# Mutations in a minibinder against a bacterial collagen-like protein

The starting design was a 66-residue minibinder that laid two helices and their connecting loop across the strands and loops of its target, a bacterial collagen-like protein.

Target sequence: MDYHKHNKSCCCCNHGMQGKPGPQGPRGPQGEPGQGVRPSYFNAVMQGGFQDVIPEGDVNFLLAVQSGDFSFSPNTAEIVVNTEGIYRIDYSLLIRPGTGLLNIAYAVAINGLENPLSFFGTYSDEQSGSQRTELTGMFITPIAAGSTVVLRNKSSTADYLAGTGIDHQAVNHASILLQRIA

Starting binder sequence: MFTLSGLSPEEQQEVLEAVKEFKAEIDDEMLDDDGNIKPGYTKEEYEEEKKVMQKFLQEIIKEIKQ

Modelled complex:
Amino acid sequence: MDYHKHNKSCCCCNHGMQGKPGPQGPRGPQGEPGQGVRPSYFNAVMQGGFQDVIPEGDVNFLLAVQSGDFSFSPNTAEIVVNTEGIYRIDYSLLIRPGTGLLNIAYAVAINGLENPLSFFGTYSDEQSGSQRTELTGMFITPIAAGSTVVLRNKSSTADYLAGTGIDHQAVNHASILLQRIA
Amino acid sequence: MFTLSGLSPEEQQEVLEAVKEFKAEIDDEMLDDDGNIKPGYTKEEYEEEKKVMQKFLQEIIKEIKQ
């Protein structure tokens, strides 16, 4: 990964003034802040099976596809973001409500603190055990390098997430995407 | 169905062990201590979950062997 191939260039940049000369520098071999933003992405899913997420518990994911800027172990909850940036975060859950009332909220906790823009919920008072209800959320937030990220149950009751076969397919019952946008 | 190609061999093995555990947990989740289907599930759901998870496990095994 070379960040600094040389470039004897000219000078960009700056403005003129009369401007004269300069500056362009050849590119100096000096390091420059603000190299362009390269893609940085992480998408984890939990496919198949069940998970019981207790109040204040965190959602596990089975595996992830990523750019290499994240630390994550299969079948765990915690994602470490190794590259600072502004991130779009999307998440989804497939919930098997029990009987009667579904009244739930989830949030994303960054360094142990729930981000206030990440709270999403759903409500139903006529659920049955055969239903599956989807909850999704999406928000944008800055994240510092080294931060931990989890998807957390903020409800007062446990939830079953279930990827029971749909037309004989194992489907995701949890998913999260972190995409660096700046 | 899906690919493990972005994972290290160690990560692939961790996925395999997790899916084996998911399959083994079906009975704990869906059957009571006497082996009867728990309230909230049907026998048809239990049989389908077992079939789907066995198929999923076999797909993971095939992907690891390449």

Helix 1 ran from target P74, past the hydrophobic pair L62 and L63, to the target's aromatic F50 and Y160. The connecting loop met target R96, and helix 2 followed the target loop from T164 to A170. Every structure and outcome here was predicted, and none was measured.

1. The first variant changed L to G at position 4, V to A at 15, E to P at 45 and E to I at 49. Binder V15 had rested on target L62, L63 and P74, and binder E49 on target F50 and T164; the others made only glancing contact. For predicted binding, the set was strongly detrimental and was dropped. No reliable pose emerged. A smaller hydrophobic side chain and a proline in helix 2 were both plausible causes.

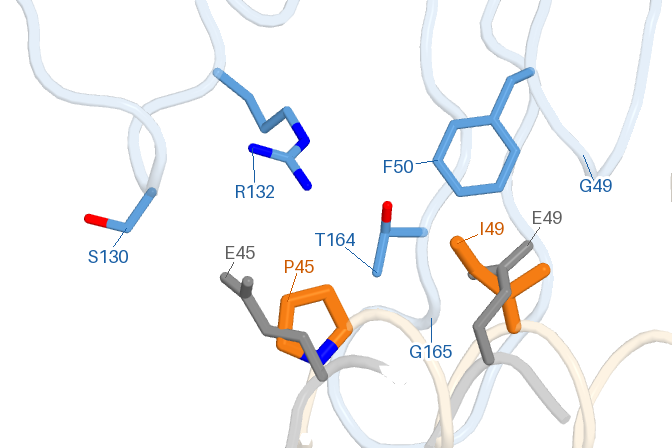
E to I at 49 and E to P at 45, overlaid on the earlier pose near target F50, S130 and T164, with old side chains gray, new ones orange and target residues blue. Dashes in these pictures mark polar contacts in a single prediction; the text goes by what most predictions agree on, which may be fewer bonds.

2. This variant changed E to Y at position 21, E to V at 29, Y to N at 41 and V to Q at 52. Position 21 had no steady partner, while 29 had touched target F50 and Y160, 41 target R96, and 52 target G165, H168 and A170. Once mutated, the binder was predicted to bind far more loosely, so the starting design stayed. The variant could not be placed with confidence; polar glutamine may have fitted poorly where valine had nestled against the target loop.

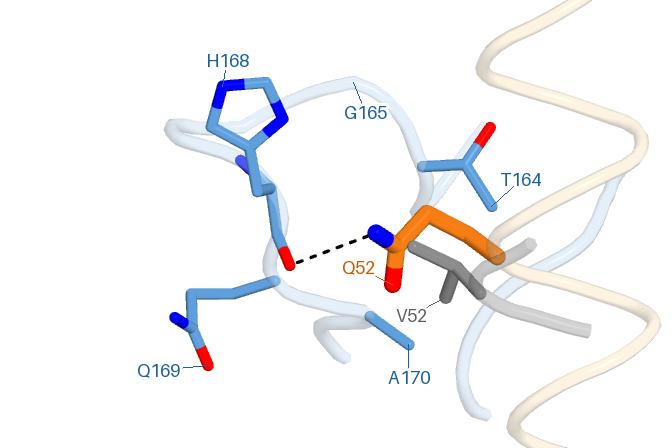
V to Q at 52, with target G165, H168 and A170.

3. The binder was changed from E to Q at position 14, beside target P74, and from E to R at 29, which had touched target F50 and hydrogen-bonded to target Y160. What followed was enhanced predicted binding, and this became the running best. Binder R29 lay against both rings and formed a salt bridge with target D52, while binder E49 gained a hydrogen bond to target T164. Reversing the charge near an aspartate probably helped, although neither mutation was tested alone.

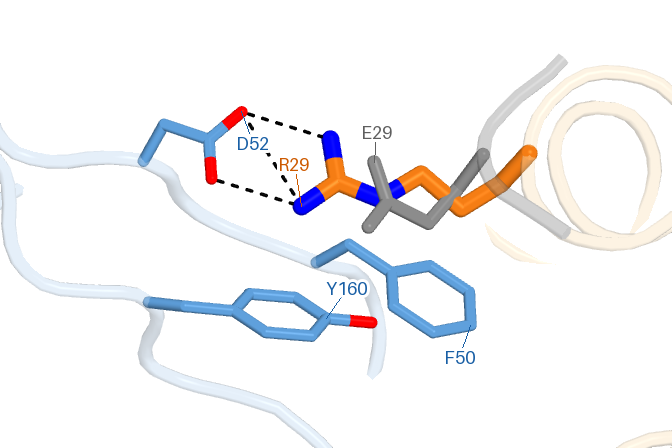
E to R at 29, with target F50, D52 and Y160.

4. Next came T to L at position 3, which had no steady contact, and F to Y at 56, which had rested on target Q47 and L62. With these mutations, the modelled complex seemed far more loosely bound, and neither was kept. There was no trustworthy pose, so contacts could not explain the loss.

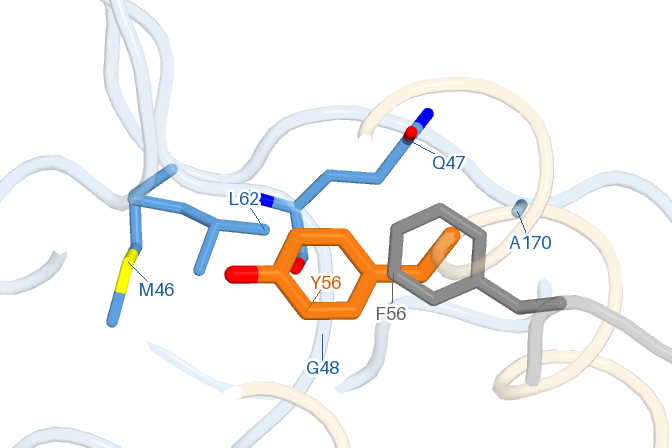
F to Y at 56, overlaid on the earlier pose near target Q47, L62 and A170.

5. This variant combined M to F at position 53, which had lain against target G48, with K to R at 55, which had no steady partner. The predicted verdict was an impaired binder, and the running best stood. Binder R55 hydrogen-bonded to the backbone of target H168, but binder F53 lost steady contact. A rigid ring may have suited this glycine-lined surface less well than flexible methionine.

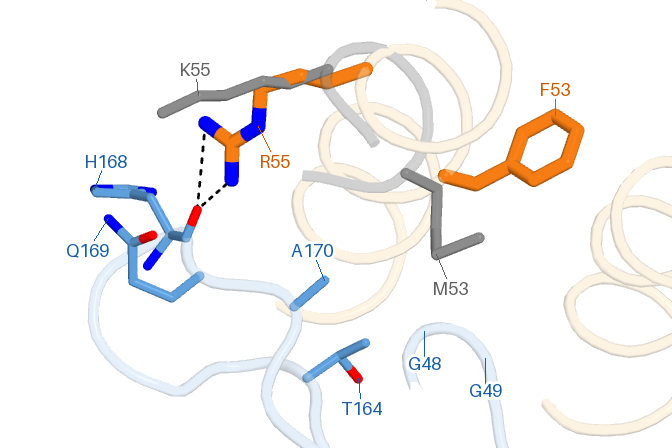
M to F at 53 and K to R at 55, with target G48, G49 and H168.

6. The mutations were E to K at position 11 and Q to M at 14, both beside target P74, and R to F at 29, the partner of target D52. For predicted binding, they were roughly neutral and were not adopted. Binder F29 kept the contacts with target F50 and Y160 without the salt bridge. New hydrogen bonds from binder K11 and E49 to the backbone of target F72 and G165, respectively, may have offset that loss.

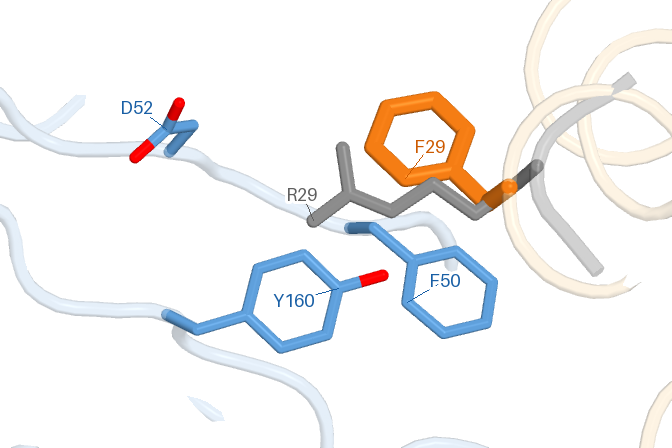
R to F at 29, with target F50, D52 and Y160.

7. Here T to L at position 3, which lacked a steady partner, accompanied A to R at 18, which had sat against target N75. Once these were made, the binder was expected to bind far more loosely, and the pair was discarded. No dependable pose was found. Arginine may have been too large for the space alanine occupied, but its effect was not isolated.

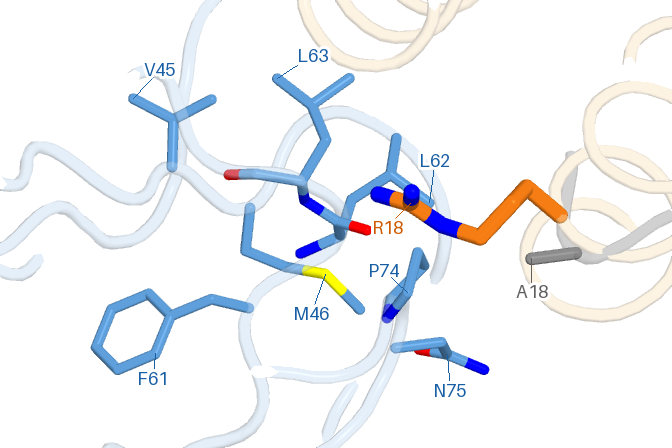
A to R at 18, overlaid on the earlier pose near target L62, P74 and N75.

8. The binder was changed from E to R at position 11, Q to N at 14, E to R at 48 and E to V at 49. The first two had touched target P74, and the last two had hydrogen-bonded to target H168 and T164, respectively. A large predicted impairment followed, leaving the running best unchanged. The pose was uncertain, but losing both hydrogen-bond acceptors facing that target loop was a possible cause.

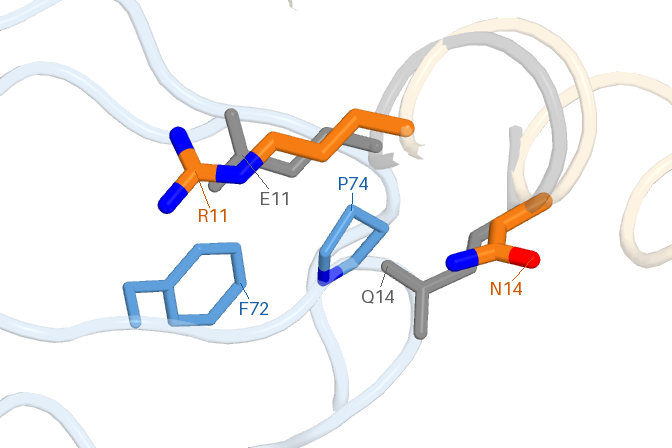
E to R at 11 and Q to N at 14, overlaid on the earlier pose near target F72 and P74.

9. This variant changed T to L at position 3, E to Q at 11, F to Q at 22 and E to S at 49. Position 3 had no steady contact, 11 had touched target P74, 22 had spanned target M46, G48, G49, L62 and N75, and 49 had met target F50 and T164. With these mutations, the modelled complex seemed more tightly bound, and all were carried forward. Binder L3 reached target V65, binder S49 kept the hydrogen bond to target T164, and binder E48 added bonds to the backbone of target I166 and D167. Binder Q22 touched only target G49, so a closer fit elsewhere may have outweighed the lost ring.

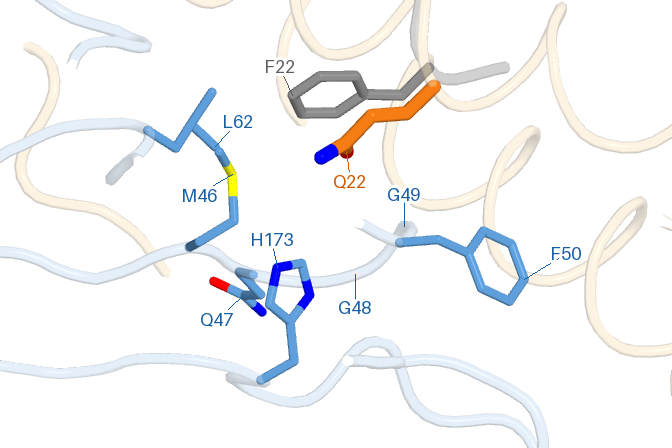
F to Q at 22, with target M46, G48, G49 and L62.

10. The mutations were F to Y at position 2, L to F at 3, R to E at 29 and F to Y at 56. Positions 2 and 3 had touched target L63 and V65, 29 had paired with target D52, and 56 had met target Q47, L62 and A170. The computed verdict was a weaker binder, which was set aside. Binder Y56 gained a hydrogen bond to target Q47, but binder Y2 lost contact and the salt bridge at 29 disappeared. Returning a negative charge beside target D52 probably contributed.

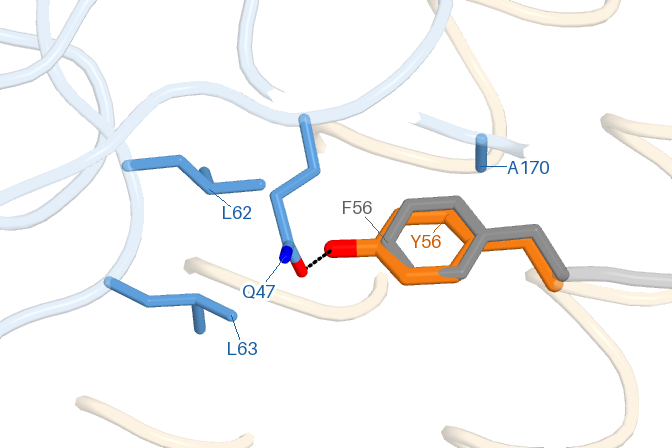
F to Y at 56, with target Q47, L62 and A170.

11. This variant changed Q to I at position 14, next to target P74, and M to I at 30, next to target F50. As far as predicted binding went, the pair was about neutral, and the running best stayed. Binder I14 still touched the proline, while binder I30 had no steady contact, suggesting that the methionine's contribution was modest.

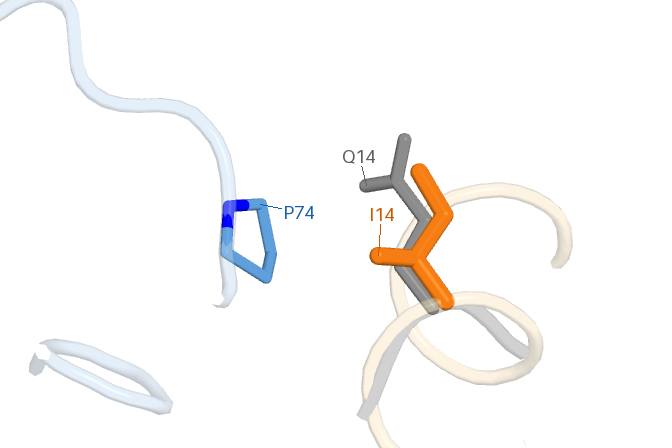
Q to I at 14, with target P74.

12. Next were F to Y at position 2, Q to L at 22, I to V at 26 and S to D at 49. In order, the old residues had touched target L63, G49, F50 (faintly) and T164. Once altered, the binder was predicted to hold far more loosely, and the set was dropped. Binder D49 still hydrogen-bonded to target T164, but the connecting loop lost contacts with target R96, and binder E45 lost its salt bridge with target R132. These distant losses suggested a shifted pose that could not be traced to one mutation.

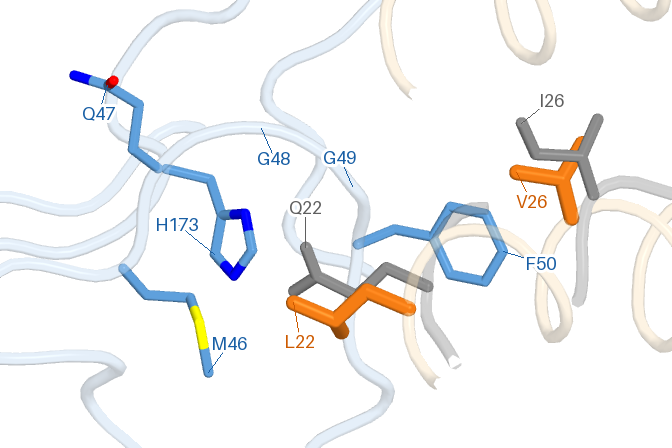
Q to L at 22 and I to V at 26, with target M46, G49 and F50.

13. The binder was changed from L to F at position 3, V to E at 15 and R to H at 29. Position 3 had touched target V65, 15 had covered target L62, L63 and P74, and 29 had met target F50, D52 and Y160. What followed was a severe predicted impairment, and nothing was kept. No convincing pose emerged; burying a carboxylate against two leucines was a likely cost.

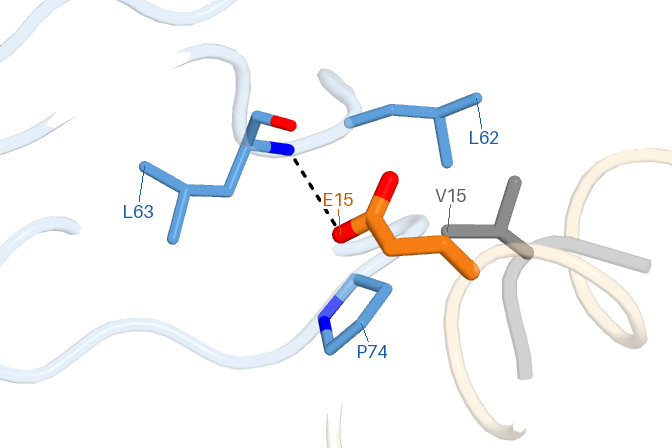
V to E at 15, with target L62, L63 and P74.

14. This variant paired Q to V at position 11, beside target P74, with Y to G at 41, which had leaned on target R96 and hydrogen-bonded to target Y160. With both, the modelled complex seemed more loosely bound, so the running best remained. Binder V11 kept its contact, whereas binder G41 only grazed target R96. Removing the ring and its hydroxyl probably cost the loop an anchor.

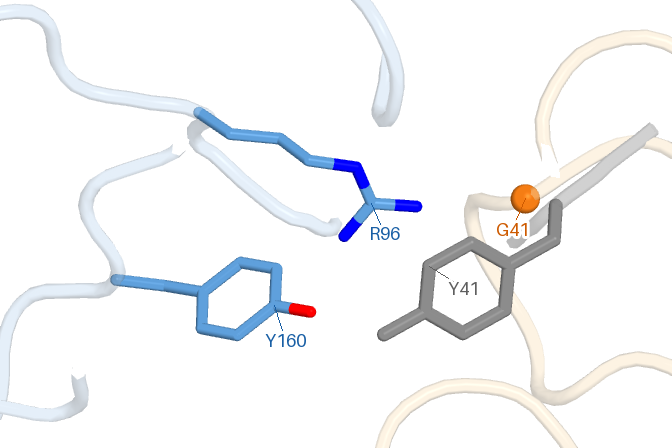
Y to G at 41, with target R96 and Y160.

15. The mutations were F to R at position 2, which had touched target L63, and K to E at 51, which had no steady partner. The predicted verdict was an improved binder, and it became the running best. Binder R2 made no steady contact, while binder E51 hydrogen-bonded to target H168. That bond was a plausible source of the gain, though the two mutations were not separated.

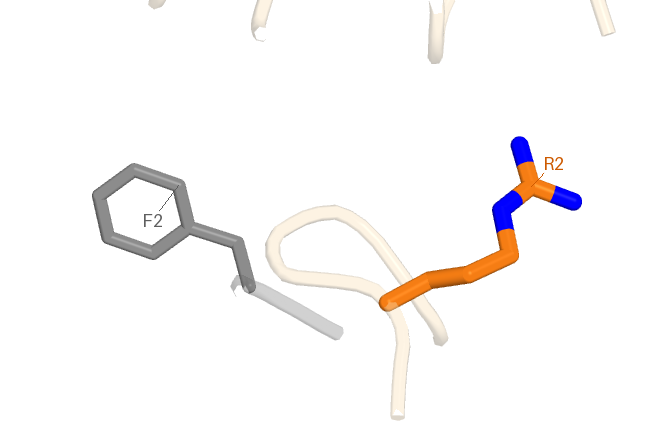
F to R at 2, with the old binder overlaid on the new pose and no target residue near enough to draw.

16. This variant changed A to V at position 18, beside target N75, and M to K at 53, which had covered target G48, G49 and T164. For predicted binding, the pair was detrimental and was not retained. Binder V18 added contact with target L62, but binder K53 only skimmed the surface and binder S49 lost its bond to target T164. A charged tip probably replaced methionine's close nonpolar fit poorly.

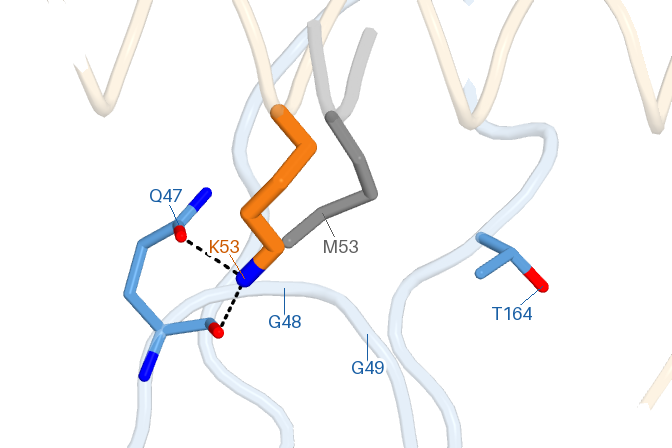
M to K at 53, with target G48, G49 and T164.

17. The mutations were I to V at position 26, E to D at 48 and F to Y at 56. Position 26 had touched target F50, 48 had bonded to the target backbone from I166 to H168, and 56 had met target Q47, L62 and A170. Once these were made, the binder was predicted to bind more tightly, and all were kept. Binder V26 stayed on target F50, binder D48 bonded to the backbone of target G165, D167 and H168, and binder Y56 hydrogen-bonded to target Q47. The shorter acid may have fitted the loop better, but no mutation could be credited alone.

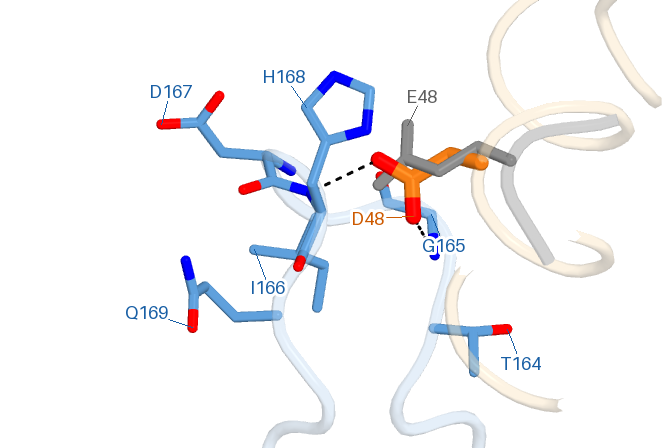
E to D at 48, with target G165, I166, D167 and H168.

Variant 17 was the best design overall, combining the mutations of variants 3, 9, 15 and 17. Its predicted binding was far better than that of the starting design, and its interface was modelled with confidence.

Final binder sequence: MRLLSGLSPEQQQQVLEAVKEQKAEVDDRMLDDDGNIKPGYTKEEYEDSKEVMQKYLQEIIKEIKQ

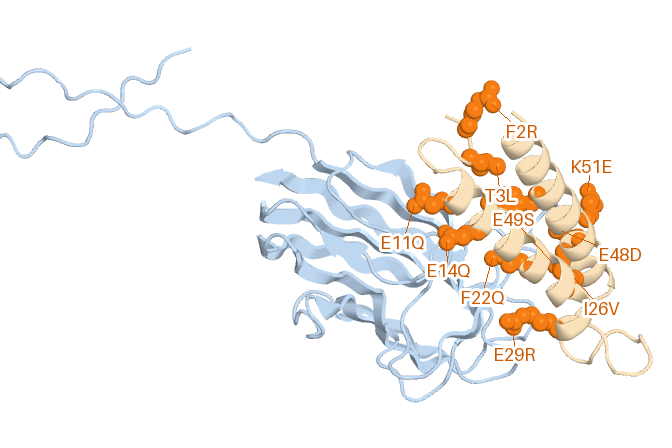
The whole final complex, with the target pale blue, the binder pale orange and side chains that differ from the start as orange spheres.

Along helix 1 and the connecting loop, the predictions favored hydrophobic valine at 15 against target L62, L63 and P74, small alanine at 18, and tyrosine at 41 against target R96 and Y160. At 29 they favored a side chain able to lie along target F50 and Y160, with arginine also pairing with target D52. Positions 11 and 14 tolerated several chemistries.

Along helix 2, the predictions favored polar partners for the target loop: an acid at 48 for its backbone, serine at 49 for target T164 and glutamate at 51 for target H168. Glutamate at 45 paired with target R96 and R132, while valine at 52, methionine at 53 and an aromatic ring at 56 supplied the packing.

The predictions disfavored variants with a charge at 15, bulk at 18, proline at 45, a branched hydrophobic residue at 49, or a replacement for binder Y41 or M53. All of these lessons came from combined mutations, and context mattered: leucine at 3, valine at 26 and tyrosine at 56 each appeared both in a variant predicted to be far weaker and in the best design.